Biochemist: The target is a bifunctional DNA primase/polymerase from Actinomycetes, possibly just one domain of it: MAARTAFTTALAGFGEDASLPVAARLFAQAGVPVFPCAPGGKQPITAHGFHDATTSLGQVESWWRRFPAANIGMPTGVASGVVVVDVDVHGVNGYDAFRQARRAGLVNGWEALVRSPTGGLHVYYPAGGSEQPSWQAGRAGIDFRGDRGYISCRPHAASSTARRACIAWRR

The starting minibinder is: MKDLFDKNFSDKEIIKVFLLRMRIIKMNAHGEKLSPEAQRMYDALLEAYREGDAKKFYERMEEADAYLKR

Predicted complex (target, then binder):
């Protein structure tokens, strides 16, 4: 039986038509702290940004009652147990760099793959014990989201389109 | 610090940075203890990154890459 991150556990609990409020509650229930972001965007709408992320079900329910269309923000790194390789295709082709990593045998070990609406990819890896700061490699089309970073997560996007986001589980 | 690699590295060097990052992700994901030497090299990379010192970061990256390929 393989160990799973809290993030992966929450994803396993999603129904095909989970709404943003339901998904936010499932993340919080699994121990993944969340915070609301602007609808259709990634800007935190909380007073202290991603630092307000919480697993408090009462707070999470209050936020998504007030802002039912808010995207789900999740701090990356030790706070959530995952780090994210963000493959971007806006004006660059991050898949060129990603394919080089694949050819080098470096892209295995992910917990989940989520396609972005623009055709890019978010690749979720378990966070380890060491600090992993966030950084950008914009000209390569790759961002890394780690400690002191966050990602705007859209787990319900798979249920709202004709094609689902690819969600893969560790074996 | 958000422009460290874009402002200071060639496209080829940025790919090397990304590949090194992937190796670090794999090391951390396994939960295995790093050897003392590997830990020192990782800490030195973090120090250079936090300082925003691209030249120092590149030197540390080359050392780490050589070590990890042994």
């Amino acid at each position: 039986m393989a160990a799973r991150t809290a993030f992966t556990t929450a994803l396993a609990g999603f129904g095909e038509d989970a709404s943003l409020p339901v998904a936010a509650r499932l993340f919080a229930q699994a121990g993944v702290p969340v915070f609301p972001c602007a609808p259709g965007g990634k800007q935190p709408i909380t007073a202290h940004g991603f630092h307000d992320a919480t697993t408090s079900l009462g707070q999470v329910e209050s936020w998504w009652r007030r802002f039912p269309a808010a995207n789900i923000g999740m701090p990356t790194g030790v706070a959530s147990g995952v780090v994210v390789v963000d493959v971007d295709v806006h004006g660059v082709n991050g898949y060129d760099a990603f394919r080089q990593a694949r050819r080098a045998g470096l892209v295995n070990g992910w917990e989940a793959l989520v396609r972005s609406p623009t055709g890019g990819l978010h690749v979720y890896y378990p966070a380890g014990g060491s600090e992993q700061p966030s950084w950008q490699a914009g000209r390569a089309g790759i961002d890394f989201r780690g400690d002191r970073g966050y990602i705007s997560c859209r787990p319900h996007a798979a249920s709202s389109t004709a094609r689902r986001a690819c969600i893969a589980w560790r074996r | 610090m958000k422009d460290l690699f874009d402002k200071n590295f060639s496209d080829k060097e940025i790919i090397k940075v990304f590949l090194l990052r992937m190796r670090i992700i794999k090391m951390n994901a396994h939960g295995e203890k790093l050897s003392p030497e590997a830990q020192r090299m990782y800490d030195a990379l973090l120090e250079a990154y936090r300082e925003g010192d691209a030249k120092k970061f590149y030197e540390r990256m080359e050392e780490a890459d050589a070590y990890l390929k042994r």

Structural biologist: The structures are computed rather than measured, so every effect on binding is a prediction too.

Biochemist: The first round tries F18W. On binder helix 2, F18 rests against target V85, A97, F98, A101 and I142. How does tryptophan fare?

Structural biologist: It is predicted to bind far worse than the starting design, which remains our reference, the best design so far. No reliable pose emerges, but the larger ring probably overcrowds this hydrophobic pocket.

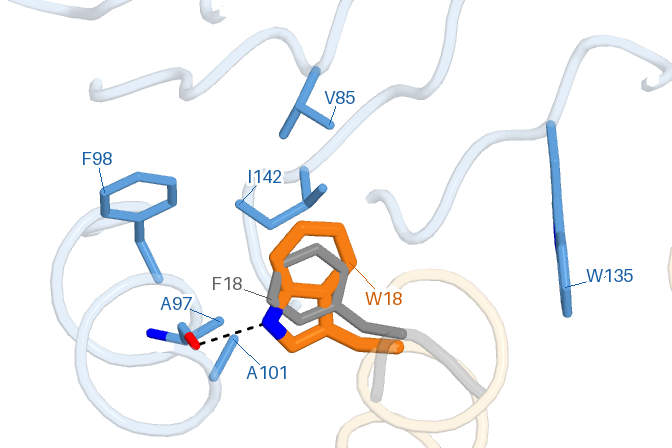
F18W, with the old side chain gray, the new one orange, and target residues including F98, A101 and I142 blue. The close-ups each come from a single predicted structure, whose polar contacts are dashed; the discussion ignores those that don't recur across predictions.

Biochemist: What about L46I, on helix 3, where leucine lies against target P133?

Structural biologist: It underperforms in silico and is dropped. Isoleucine still meets P133, but binder N28 stops packing against target Q132. Branching close to the backbone may suit this helical position less well.

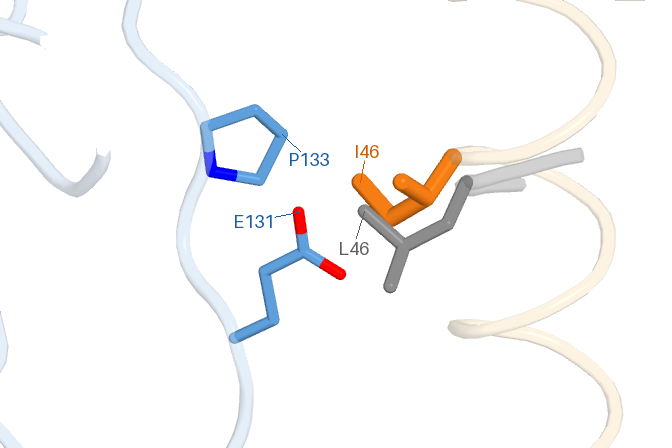
L46I beside target E131 and P133.

Biochemist: R21 on helix 2 hydrogen-bonds to target Q132 and leans on W135 and F144. What does R21M do?

Structural biologist: The calculation strongly favors it, and it becomes the reference. Methionine keeps only the W135 contact. Binder K2 gains packing and a backbone hydrogen bond with target Q136, and binder D6 reaches target A137, though binder F18 leaves target V85. A flexible, uncharged side chain plausibly avoids the cost of burying charge beside aromatic rings.

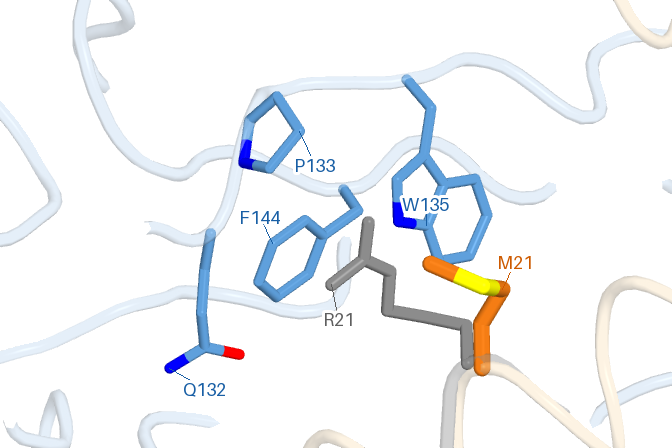
R21M with target Q132, W135 and F144.

Biochemist: And I15L? That helix 2 isoleucine touches target A97.

Structural biologist: The change is predicted to be neutral, so the reference stands. Leucine retains A97 and also reaches target Q100, apparently without adding much.

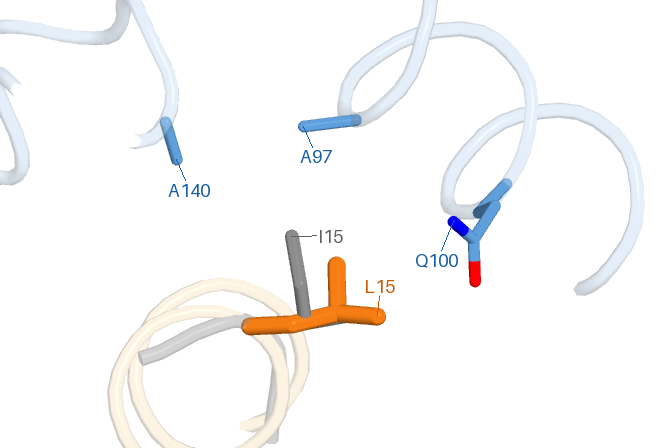
I15L near target A97, Q100 and A140.

Biochemist: Suppose the same isoleucine changes through I15E, together with D3N at a loop position that grazes target Q136?

Structural biologist: The pair performs about like the reference in silico and is not kept. N3 still grazes Q136, while E15 trades target A97 for packing and a hydrogen bond with Q100. Packing elsewhere shifts, with losses at target A137, F98 and Y125 and a gain at W135. Position 15 seems tolerant, although the two changes could offset each other.

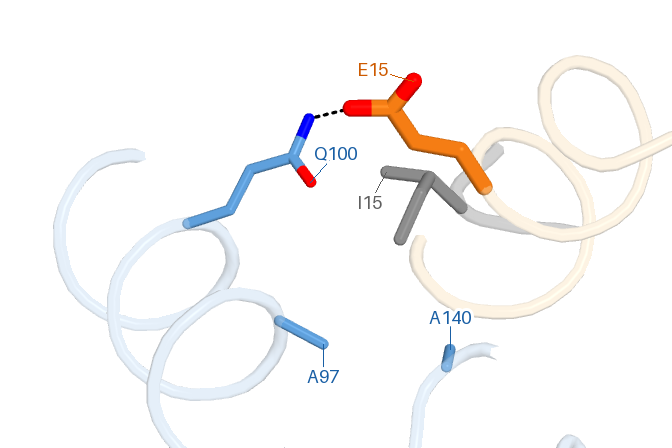
I15E near target A97, Q100 and A140.

Biochemist: Its neighbor I14 sits against target A137 and R139. How does I14T compare?

Structural biologist: Predicted binding is about the same, and isoleucine stays. Threonine keeps both contacts, and binder I15 picks up target A140. A smaller branched side chain appears sufficient here.

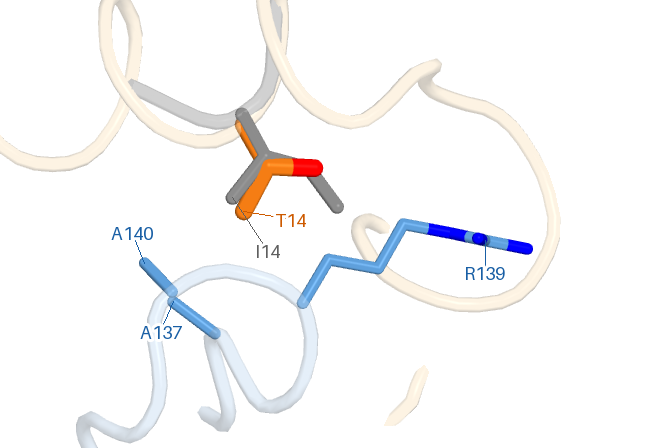
I14T with target A137, R139 and A140.

Biochemist: Now take M21D with Y42E. Binder M21 touches target W135, while Y42 on helix 3 lies against target S130 and hydrogen-bonds to the E131 backbone. What happens?

Structural biologist: Together they are predicted to be strongly deleterious, and neither is kept. There is no trustworthy pose to read contacts from. Burying aspartate beside W135 could be costly, and glutamate might repel target E131, but their effects cannot be separated.

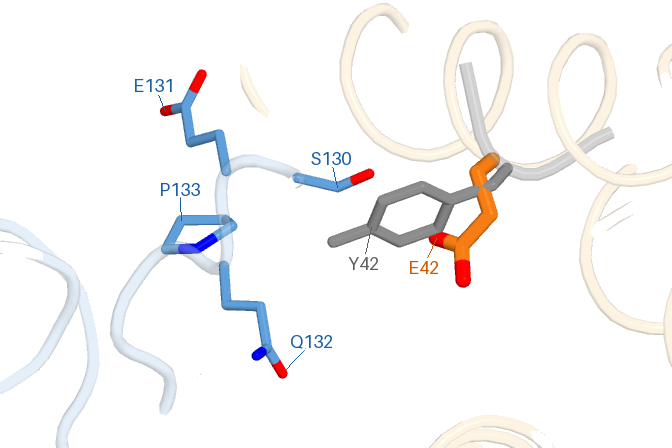
Y42E, laid onto the reference pose, with target S130, E131, Q132 and P133.

Biochemist: R50 on helix 3 forms a salt bridge with target E131. What follows from R50G?

Structural biologist: The calculation has no clear preference, so arginine remains. Glycine makes no lasting target contact, while binder F18 gains one with target W135. The salt bridge probably contributes little, as is common when water competes for the charges.

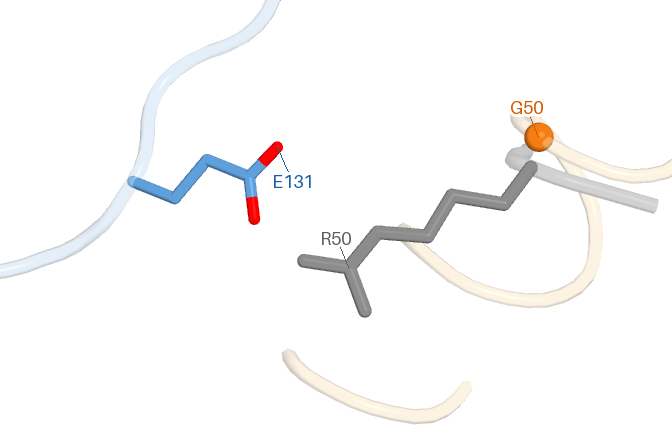
R50G opposite target E131.

Biochemist: On helix 2, M22 nestles among target V85, L106 and Y125. How about M22F?

Structural biologist: It underperforms by a wide margin in silico, and methionine stays. The ring meets target F98, A101, L106, V107 and Y125, and binder K26 and N28 gain contacts. However, binder K2 loses its backbone bond to target Q136, and binder D6 and F18 lose target A137 and F98, respectively. The rigid ring may shift the binder at the expense of other interactions.

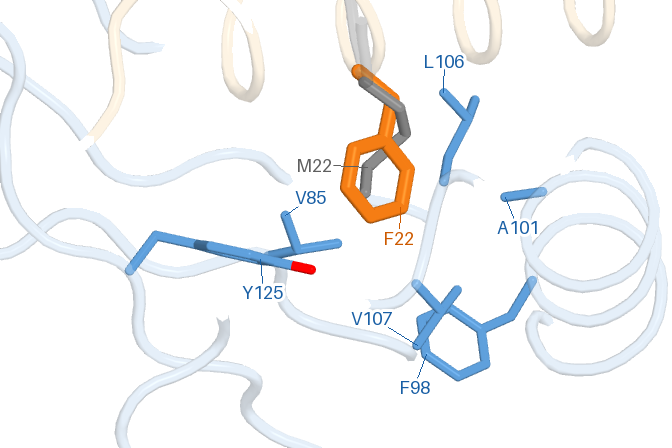
M22F among target V85, F98, L106, V107 and Y125.

Biochemist: K2S and S10Q both fall in binder loops. K2 has its packing and backbone bond with target Q136, and S10 only brushes target R139. What is their effect?

Structural biologist: The variant is predicted to bind worse and is set aside. S2 hardly reaches Q136, and Q10 still only brushes R139. Losing the hold on Q136 is a plausible cause, though neither change is tested alone.

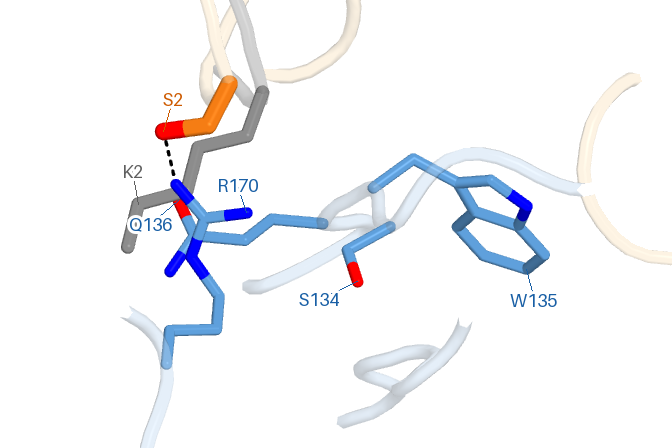
K2S with target S134, W135, Q136 and R170.

Biochemist: What about H30N on helix 2 with L34F in the following loop? Neither original residue has a persistent target contact.

Structural biologist: The combination is predicted to be beneficial and joins R21M in the reference. N30 skims target G109, F34 skims target S130, and binder F18 gains packing against target W135. These modest differences do not really explain the gain or show which change matters.

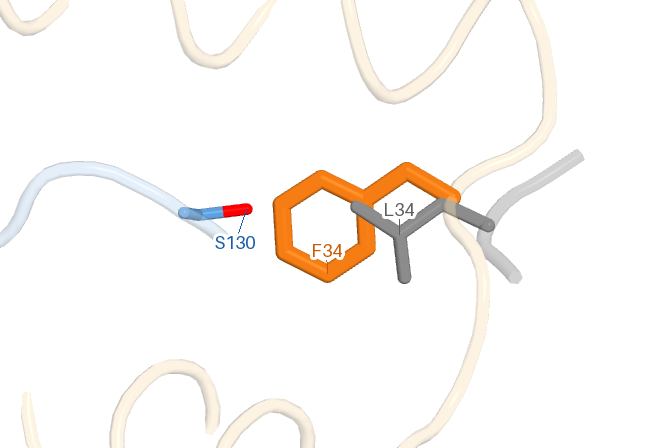
L34F near target S130.

Biochemist: Consider F5P with Y49W. F5 on helix 1 rests on target W135. Y49 on helix 3 contacts target P133 and W135 and hydrogen-bonds to the S134 backbone. How do they fare?

Structural biologist: They are heavily disfavored by the calculation and discarded. P5 has no stable target contact, and W49 keeps the packing without the hydrogen bond. Binder M1 settles along target S134 to Q136, but binder K2 and D6 lose contacts. Proline may disturb helix 1 besides removing a ring, and tryptophan lacks tyrosine's hydroxyl, so either could contribute.

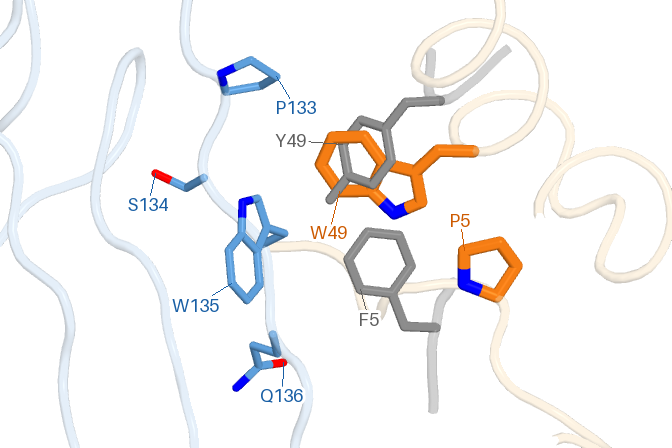
Y49W and F5P around target P133, S134, W135 and Q136.

Biochemist: And I25K with Q39Y? I25 on helix 2 sits against target Y125 and F144, while Q39 on helix 3 scarcely reaches target S130.

Structural biologist: This pair is predicted to bind far worse, leaving the reference unchanged. The binder cannot be placed with confidence. I suspect the charged lysine is poorly suited to that aromatic patch, but Q39Y may share responsibility.

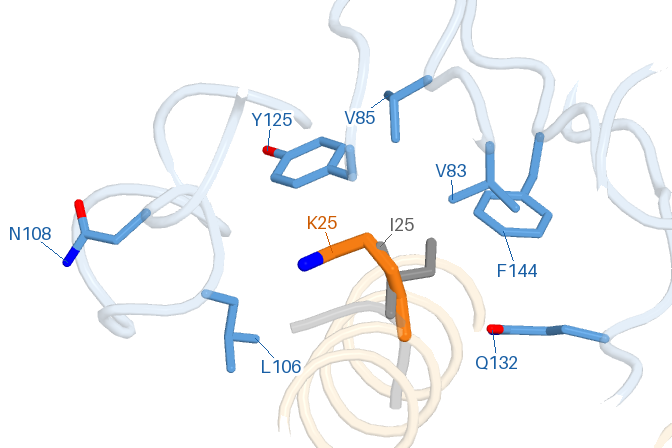
I25K with target residues including V85, L106, Y125 and F144.

Biochemist: Binder F18 now touches target A97, F98, A101, W135 and I142. What does F18V do?

Structural biologist: It comes out roughly neutral in the calculation, and phenylalanine stays. Valine retains only I142, while binder M22 moves from target L106 and V107 to F98 and A101. Methionine may fill the vacated space, which would explain why this pocket accepts a smaller residue more readily than tryptophan.

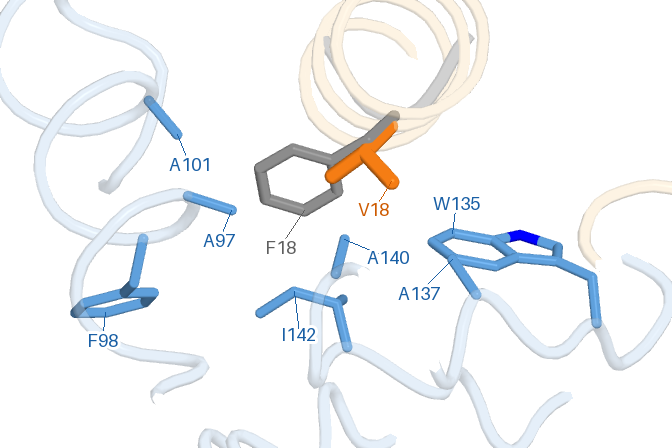
F18V among target A97, F98, A101, W135 and I142.

Biochemist: A29 on helix 2 lies against target Y125 and P126. What about A29K?

Structural biologist: It is predicted to be strongly deleterious and is not adopted. Lysine finds no settled partner. Binder F18 and F34 gain some packing, but binder K2, D6 and I14 lose contacts along target Q136 to G138. The site probably lacks room for a long, charged side chain.

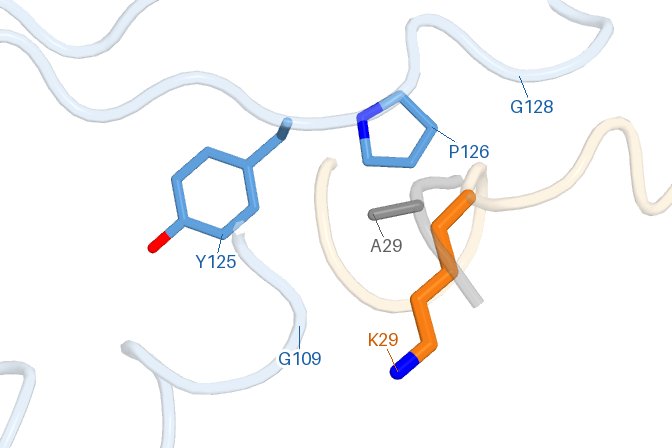
A29K with target G109, Y125, P126 and G128.

Biochemist: Which design comes out best overall?

Structural biologist: The one carrying R21M, H30N and L34F. It is predicted to bind far better than the start, with a confidently modeled interface. Its sequence is: MKDLFDKNFSDKEIIKVFLLMMRIIKMNANGEKFSPEAQRMYDALLEAYREGDAKKFYERMEEADAYLKR

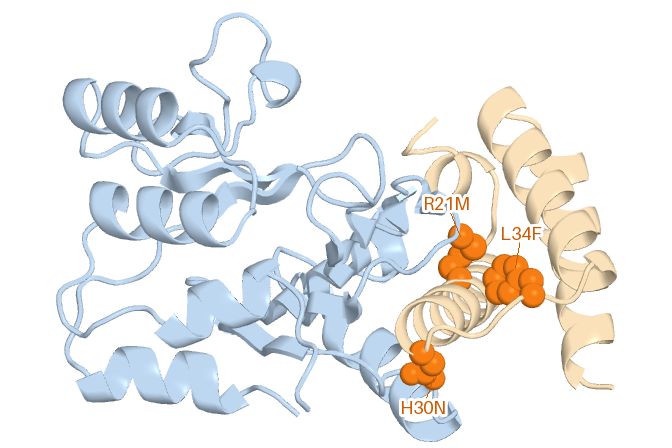
The final complex, with the target pale blue, the binder pale orange, and the side chains changed by R21M, H30N and L34F as orange spheres.

Biochemist: So what does this target want from a binder?

Structural biologist: The predictions favor a hydrophobic face on helix 2 with carefully sized side chains. That means methionine at 21 against target W135, flexible methionine at 22 near target L106, and small alanine at 29 beside target Y125 and P126. Position 18 accepts phenylalanine or valine, and helix 3 prefers leucine to isoleucine at 46.

Paired changes suggest, less firmly, keeping binder I25 nonpolar, binder F5 and Y49 around target W135, and the hydrogen bonds from binder K2 and Y42 to the target backbone. Binder D6, F9 and D11 hold target R139 in the model, but remain untested. Binder positions 14, 15 and 50 look forgiving.

The calculations disfavor extra bulk at 18, 22 and 29 and charge at 21, and probably also charge at 25 and proline in helix 1.